# A minibinder for a Bacteroidales flavodoxin-like domain

The site on this flavodoxin-like fold domain-containing protein from Bacteroidales posed a problem of mixed chemistry. Hydrophobic side chains from a strand and its neighbouring helices lay close to acidic, basic and amide groups. A partner for such a surface has to cover nonpolar atoms without stranding polar ones away from water.

Target sequence: MVTIVFAHPWHGSFNKAILDAIIDEYDNNNVAYEVLDLHKDNFNPVFTEDELSVYNKGKVLDPLILRYQQVIKKSDKMIFIFPNWWNTMPAILKGFFDKVLLKDFAFNYEGGFNALLDIEQSLIITTSEHPSPNFKNTIENGLIGDMLKPVGIRNSVWLSCEGTSKGTDEMRESFIDLVKQAIR

Starting sequence of the 66-residue binder: MKKKDKESAAKLDRLAKKAAKKSPGSKEMEKIAREFISEFRNSPVSSRRITVTINSEGRITRITLS

Predicted starting complex, target first:
């Protein structure tokens, strides 16, 4: 099963067009998937005082987070779709990593640090309005190296579409075709 | 490393070297990138990462393996 994490608030966006293309491909090929649409679900990315009070105990108070964890646990592949905001991910996606990939779900400290997820593949899809040479370090080392791999989310492919503010319909179709190839 | 893993790693390394010889945005680079993605998807036996970057013209400008 594939878990798709979607972190864009606007359903008319190029990020949404990418999501829709993936969904269409999976529906046509009978691939099981679930979409975690963080904005549509009203996911709260900010830790509350109560959540922090139980963090070290691996407890989850928000039923939405429990549902997200159940979906992720069934998956052998994850897809992340988000815009480049300030050379990083949107705040809501950062909150997903903060509050969903918790101790005793994604990792533990039993005889040292252990990954608890076993997700064979990941696909990271980003859009940048401008050429973004510094975003490479954020994604390759920060996200993939320091956030995904340590918890057992492996074999990452990053597809980066830059210069979207000046992009044409031909550019958008070309990128979507590349995305479709990466998911087949 | 198993024999299959060594063969896949060698093919990915050859594709990366071939891509490094091509001009960013060329059709040859696009062909190599698509072969790269296909090989990586079919041989997920190691913790590797692939990056492919497309510019505003829809042309592939960067392929990396690490």
């Amino acid at each position: 099963m594939v878990t798709i994490v979607f972190a864009h608030p606007w359903h008319g966006s190029f990020n949404k067009a990418i999501l829709d293309a993936i969904i269409d491909e999976y529906d046509n090929n009978n691939v099981a998937y679930e979409v975690l649409d963080l904005h549509k679900d009203n996911f709260n990315p900010v830790f509350t005082e109560d959540e922090l009070s139980v963090y070290n105990k691996g407890k989850v108070l928000d039923p939405l987070i429990l549902r997200y964890q159940q979906v992720i646990k069934k998956s052998d592949k994850m897809i992340f779709i988000f815009p480049n905001w300030w050379n990083t991910m949107p705040a809501i996606l950062k909150g997903f990593f903060d509050k969903v990939l918790l101790k005793d779900f994604a990792f533990n400290y039993e005889g040292g640090f252990n990954a608890l997820l076993d997700i064979e593949q990941s696909l990271i899809i980003t859009t940048s309005e401008h050429p973004s040479p510094n975003f490479k370090n954020t994604i390759e080392n920060g996200l993939i190296g320091d956030m995904l791999k340590p918890v057992g989310i492996r074999n990452s492919v990053w597809l980066s579409c830059e210069g979207t503010s000046k992009g044409t319909d031909e550019m958008r179709e070309s990128f979507i075709d590349l995305v479709k190839q990466a998911i087949r | 490393m198993k024999k299959k893993d060594k063969e896949s790693a060698a093919k990915l390394d050859r594709l990366a070297k071939k891509a490094a010889k091509k001009s960013p945005g060329s059709k040859e680079m696009e062909k190599i990138a698509r072969e790269f993605i296909s090989e990586f998807r079919n041989s997920p036996v190691s913790s590797r990462r692939i990056t492919v970057t497309i510019n505003s013209e829809g042309r592939i400008t960067r392929i990396t393996l690490s």

All structures and outcomes here were computed, and none was tested by experiment. Each step applied edits to the binder and compared the result with the best design so far.

## The binder's first strand and its surroundings

Step 1 made the edit T51L in the first strand. The starting design had no reliable pose, so no contacts could be assigned to T51. The variant ranked worse and was dropped. Its placement was equally uncertain, leaving no structural explanation for the decline.

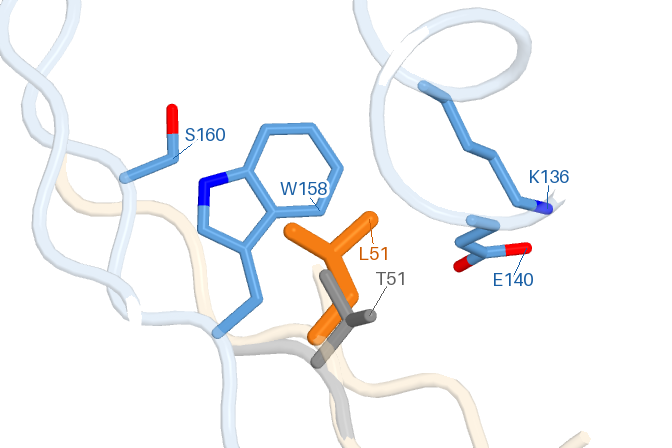
T51L is shown near target K136, E140, W158 and S160, with the old side chain in gray, the new one in orange and target residues in blue. Dashes in these pictures mark polar contacts in a single prediction; some don't hold up in repeat predictions, and the text doesn't count them.

Step 2 combined F40L in the second helix, S46Y in the following loop and T53Y in the first strand, all positions without dependable contacts. This set was inferior by the score, and the starting design stayed. Again no trustworthy pose emerged, and the three edits could not be judged separately.

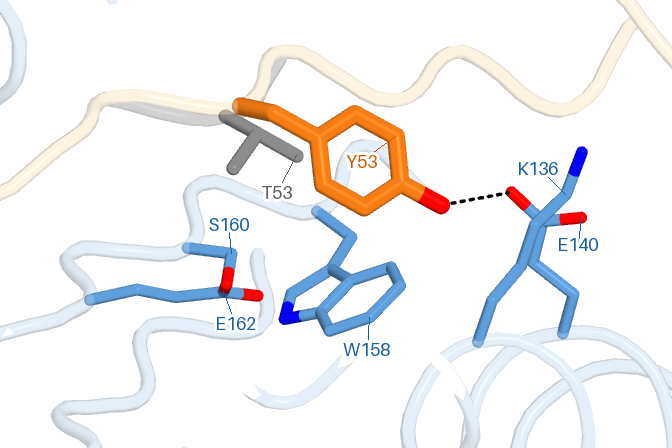
T53Y is shown with target K136, E140, W158, S160 and E162.

Step 3 introduced the loop edits S23E and S47D along with the strand edits R49S and V52I, still on a binder with no settled position. Together they were predicted to boost binding greatly, and all four were carried forward.

A defined interface now appeared. Binder I52 formed backbone hydrogen bonds with target W158 and S160 and rested its side chain on L159. Binder S49 lay against target I144 and S156, D47 made a hydrogen bond involving backbone with target K149, and E23 had no lasting contact. The binder's strand had paired with the target's, extending its sheet. Removing a bulky arginine and adding a slightly larger hydrophobic group may have helped the strands meet, but no edit was tested alone.

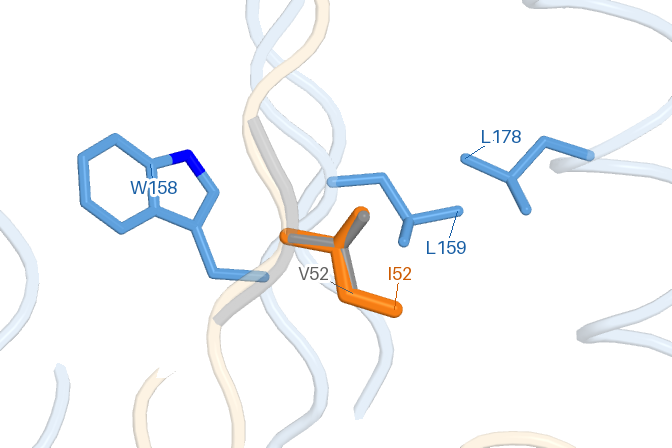
V52I is shown with target W158, L159 and L178.

Step 4 tested I50L. Binder I50 had paired through its backbone with target S156 and W158, with its side chain against V157. The edit was expected to enhance affinity and was kept. Leucine made the same contacts, while binder F40 lost its packing on target S156. The contacts did not explain the gain, though leucine's branch, one carbon farther from the backbone, may have fitted the space more comfortably.

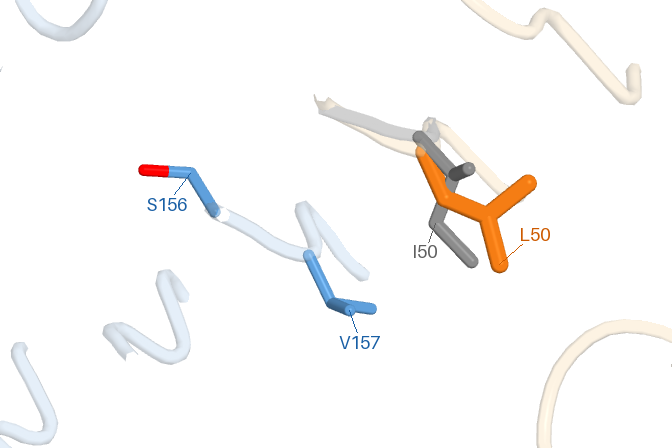
I50L is shown beside target S156 and V157.

Step 5 made I54M farther along the strand, where isoleucine had formed backbone hydrogen bonds with target S160 and E162 and touched C161 and F175. The variant ranked better and became the best design so far. Methionine preserved the pairing and the F175 contact, and exchanged C161 for S174 on the target helix. Its flexible, unbranched chain probably suited the space between strand and helix. An unfavorable approach of binder R62 to the similarly charged target K136 also disappeared, which may have contributed.

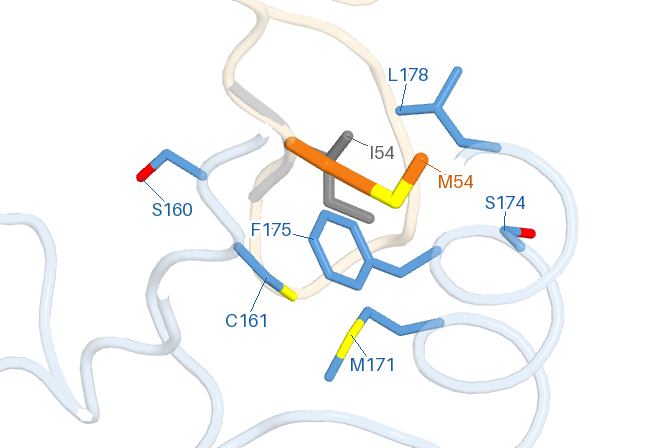
I54M is shown among target S160, C161, M171, S174, F175 and L178.

## The binder's helices and connecting loop

Step 6 tried V45Y in the loop, where valine only grazed target N155. The edit was predicted to be tolerated, with no clear gain, and was not adopted. Tyrosine likewise just brushed N155, and binder S46 lost a hydrogen bond to that residue. The ring apparently found no useful surface to cover.

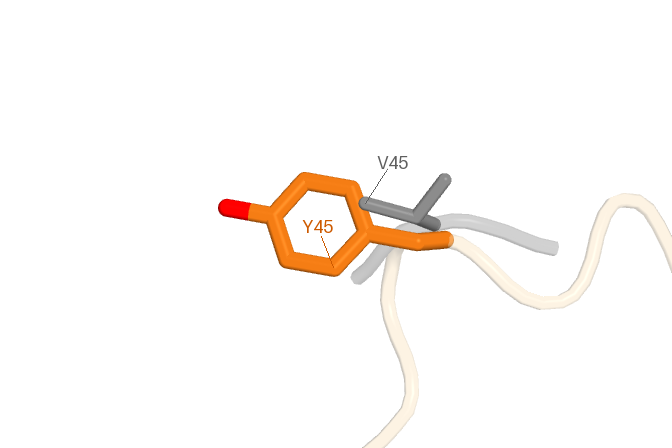
V45Y is shown with no target residue near enough to be drawn.

Step 7 examined I37L in the second helix, at a position lying against target L178, Q181 and A182. The ranking hardly moved, so I37 stayed. Leucine covered the same three residues, while binder D47 shifted its hydrogen bonding from target K149 to N155. This helical patch seemed to accept either aliphatic shape.

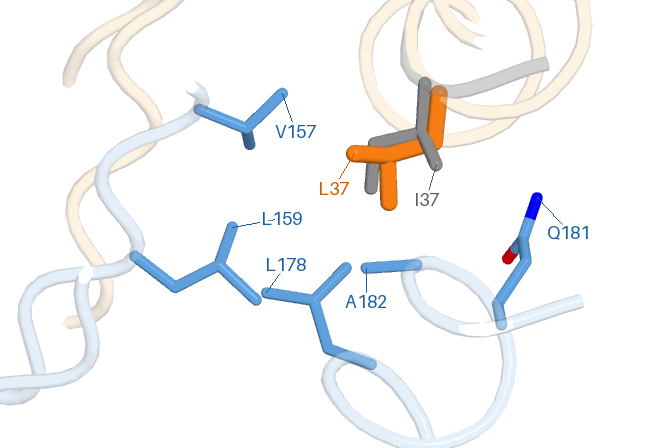
I37L is shown with target V157, L159, L178, Q181 and A182.

Step 8 made K17A in the first helix, where lysine had no persistent contact with the target. Predicted affinity was essentially unchanged, and the edit was left out. Alanine made no steady contact either, consistent with a position outside the interface.

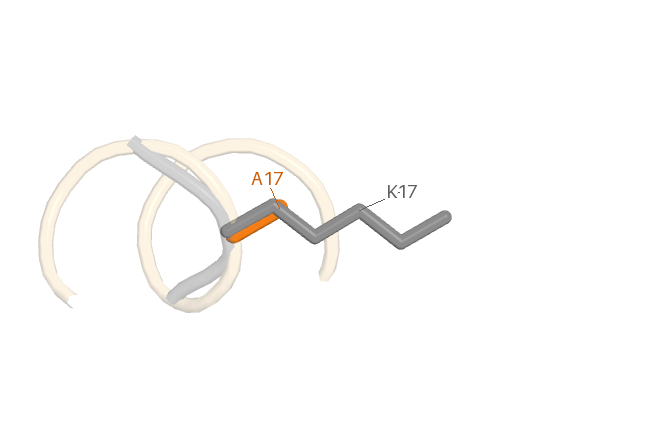
K17A is shown without target residues, as none lies close enough.

## The charged flanks of the interface

Step 9 paired S49V with T64E in the second strand. Binder S49 had touched target I144 and S156, and T64 had only skimmed target E140. The pair scored about level with the best design so far and was not retained. Valine kept the I144 contact but lost S156. Glutamate formed a salt bridge with target K136 while also sitting near the negative charge of E140. Attraction and repulsion may have cancelled, although the valine's share was unknown.

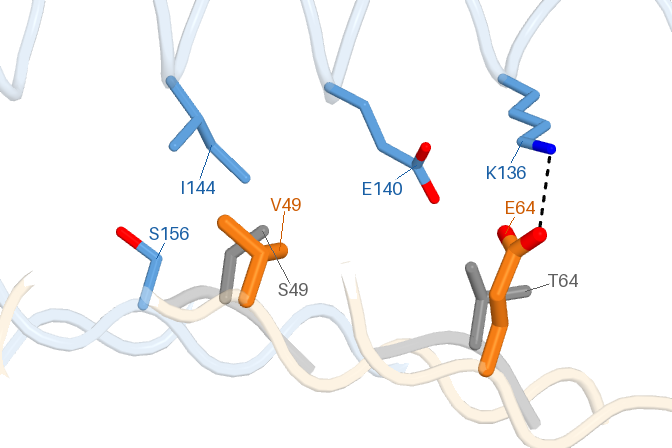
S49V and T64E are shown with target K136, E140, I144 and S156.

Step 10 combined R41M with T64R. Binder R41, in the second helix, had hydrogen bonded with target Q121 and the backbone of R184, and had lain against R184 itself. T64 still had only its glancing contact with target E140. The combination was predicted to be advantageous, and both edits were kept.

Binder M41 retained the backbone-mediated bond with target Q121 and packed against Q121, V157 and A182. Binder R64 lay against target E140 and formed a salt bridge with it. Methionine plausibly suited its partly nonpolar surroundings better than an arginine pressed against another arginine, while R64 supplied the charge complementary to E140. Either or both could have produced the gain.

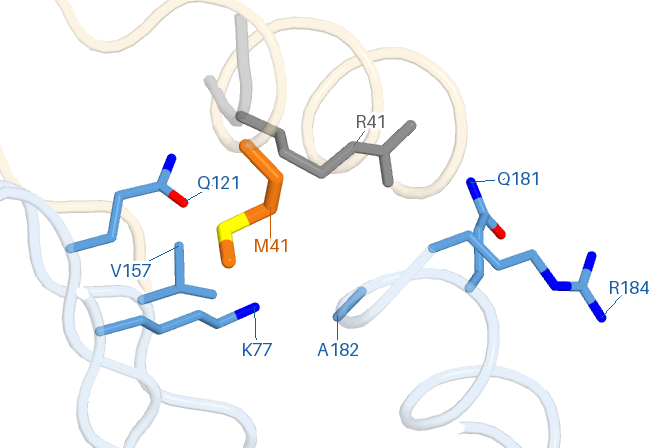
R41M is shown with target K77, Q121, V157, Q181, A182 and R184.

## Along the paired strands and the adjoining loops

Step 11 brought together L50V, T53R and N55H. Binder L50 had paired with the target strand and touched V157, T53 had rested on target S160 and E162, and N55 had lightly brushed target E162 and M171. The set was predicted to diminish binding sharply and was rejected.

Valine kept the backbone bonds but no longer reached target V157. Binder R53 still touched target S160 and gained a salt bridge with E162 and a hydrogen bond to the S132 backbone, while H55 met target P131. Elsewhere, binder P44 gained contact with target Q121, but binder S49, R62 and R64 lost their packing on target I144, K136 and E140, respectively. The new polar bonds may have come at the cost of a poorer overall fit, though no single edit could be blamed.

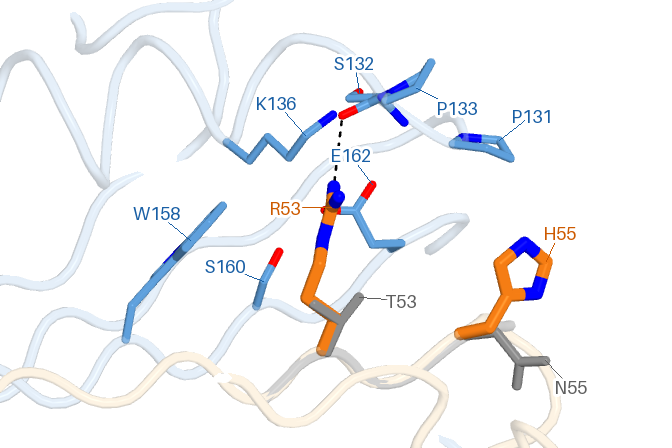
T53R and N55H are shown with target P131, S132, P133, K136, W158, S160 and E162.

Step 12 applied F40Y, L50K and R62Q. Binder F40 had covered target N155 and V157, and L50 also lay on V157. Binder R62 had packed against target K136 and formed a salt bridge with E140. The variant was far inferior by the score, and none of its edits was kept.

Tyrosine added a hydrogen bond to the target N155 backbone, and lysine preserved the leucine's contacts. Glutamine, however, lost the salt bridge and scarcely reached target K136. Binder R34, M41 and S49 each lost a packing contact, while M54 reached target L178 and S66 bonded to target E140. A charge placed beside hydrophobic V157 and the missing salt bridge were both plausible causes.

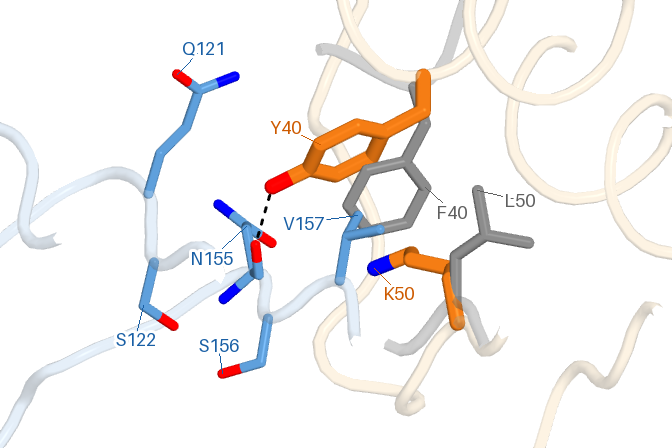
F40Y and L50K are shown with target Q121, S122, N155, S156 and V157.

Step 13 joined F40Y with R48H and M54S. Binder F40 had rested on target N155 and V157, and R48 had made backbone-mediated hydrogen bonds with target N155 and S156. Binder M54 had paired with the target strand and packed on S174 and F175. These edits were expected to reduce affinity greatly and were discarded.

Tyrosine again bonded to the target N155 backbone. Histidine lost the arginine's hydrogen bonds, and serine kept its strand pairing but no longer touched the target helix. Weakening both ends of the paired segment probably mattered. F40Y was never tested alone, so its own effect remained unknown.

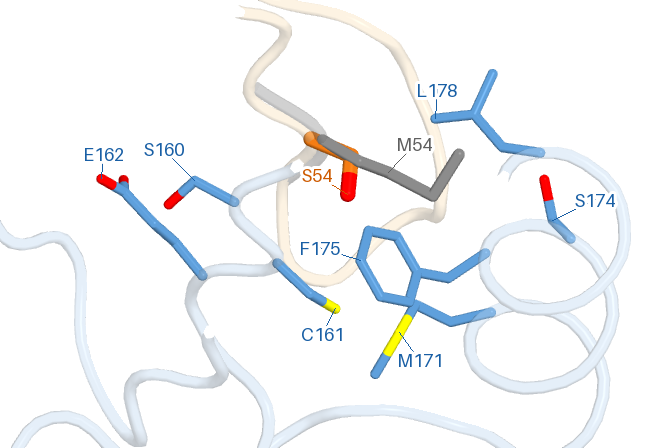
M54S is shown among target S160, C161, E162, M171, S174, F175 and L178.

Step 14 replaced three binder serines through S38T, S43A and S56G. S38 had just reached target Q181, S43 had no stable contact, and S56 had paired with the target E162 backbone and touched G163. The variant was superior by the score and became the best design so far.

Binder T38 hydrogen bonded to target Q181, A43 grazed N155, and G56 kept the E162 bond without the G163 contact. The loop also engaged more closely, with binder V45 against target E120 and R154 and binder S46 bonded backbone to backbone with target N155. The new bonds and loop packing may explain the gain, but the credit could not be divided among the edits.

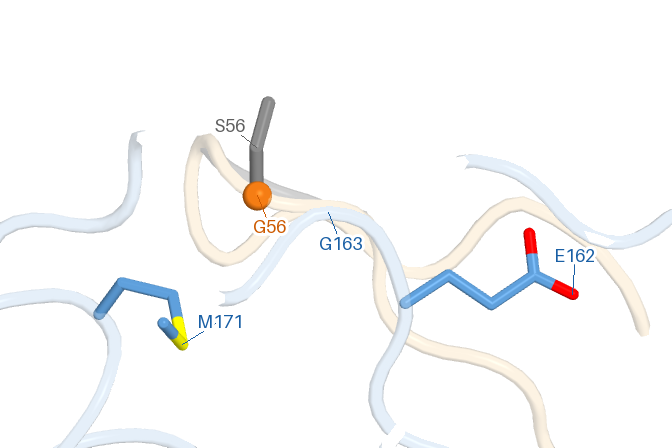
S56G is shown with target E162, G163 and M171.

Step 15 tested M54Y alone, replacing the methionine that paired with target S160 and E162 and lay on S174 and F175. The edit was predicted to be damaging, so methionine stayed. Tyrosine retained those contacts, added packing on target C161 and L178, and hydrogen bonded to S174. The extra contacts did not account for the decline. A rigid ring may have been too bulky for a space that accommodated a flexible chain.

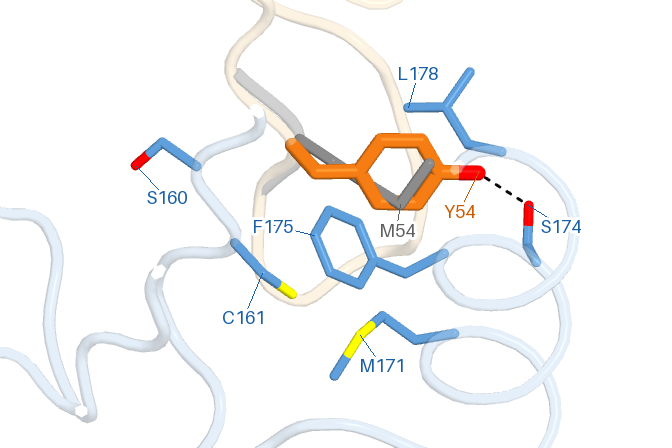
M54Y is shown among target S160, C161, M171, S174, F175 and L178.

Step 16 combined S46P with I63L. Binder S46 had shared a backbone hydrogen bond with target N155, whereas I63 had no consistent target contact. The pair ranked worse and was set aside.

Proline only skimmed target N155, and L63 stayed clear of the target. Binder V45 lost its packing on target E120 and R154, and M41 its packing on Q121, although binder D47 gained a bond to target N155 and L50 regained contact with V157. Proline lacks an amide hydrogen and restricts the backbone, so it may have unsettled the loop. An effect of I63L on the binder's fold could not be excluded.

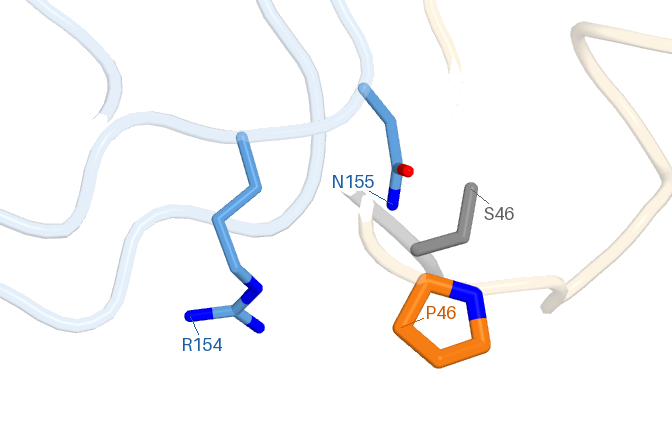
S46P is shown beside target R154 and N155.

## What this target wants from a binder

The best design overall came from step 14. It ranked far better than the start and had a confidently predicted interface. It carried S23E, S38T, R41M, S43A, S47D, R49S, I50L, V52I, I54M, S56G and T64R.

Final sequence: MKKKDKESAAKLDRLAKKAAKKEPGSKEMEKIAREFITEFMNAPVSDRSLTITMNGEGRITRIRLS

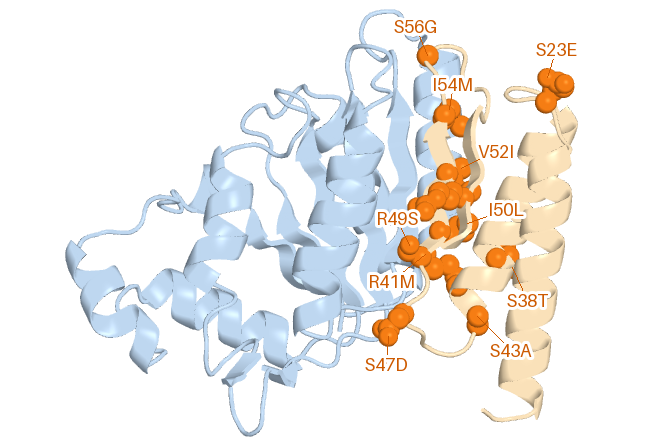
The whole final complex is shown with the target in pale blue, the binder in pale orange and side chains that differ from the start as orange spheres.

The predictions favored a binder strand paired with target S156 through E162, using the backbones of binder positions 50, 52, 54 and 56. They preferred leucine at 50 and flexible methionine at 54, against target S174 and F175, and these were the best-isolated gains. Isoleucine at 52 covered target L159. On the strand's other face, the small polar binder residues S49, T51 and T53 met target I144, E140 and S160, respectively.

Beside the strand, the favored design used hydrophobic helix residues at binder positions 37, 40 and 41 to cover target V157, L178 and A182, with isoleucine or leucine equally acceptable at 37. Polar partners surrounded this core. Binder R34 paired with target D177, T38 with Q181, D47 with R154, and both R62 and R64 with E140. The backbone of binder S46 held the loop against target N155.

The predictions argued against tyrosine at binder position 54. Less directly, because these came with other edits, they discouraged serine at 54, valine or lysine at 50, arginine at 53, proline at 46, and loss of the arginines at 48 and 62. Added hydrogen bonds and salt bridges did not reliably improve predicted binding, and the favored designs gained them while keeping the strand pairing and hydrophobic core in place.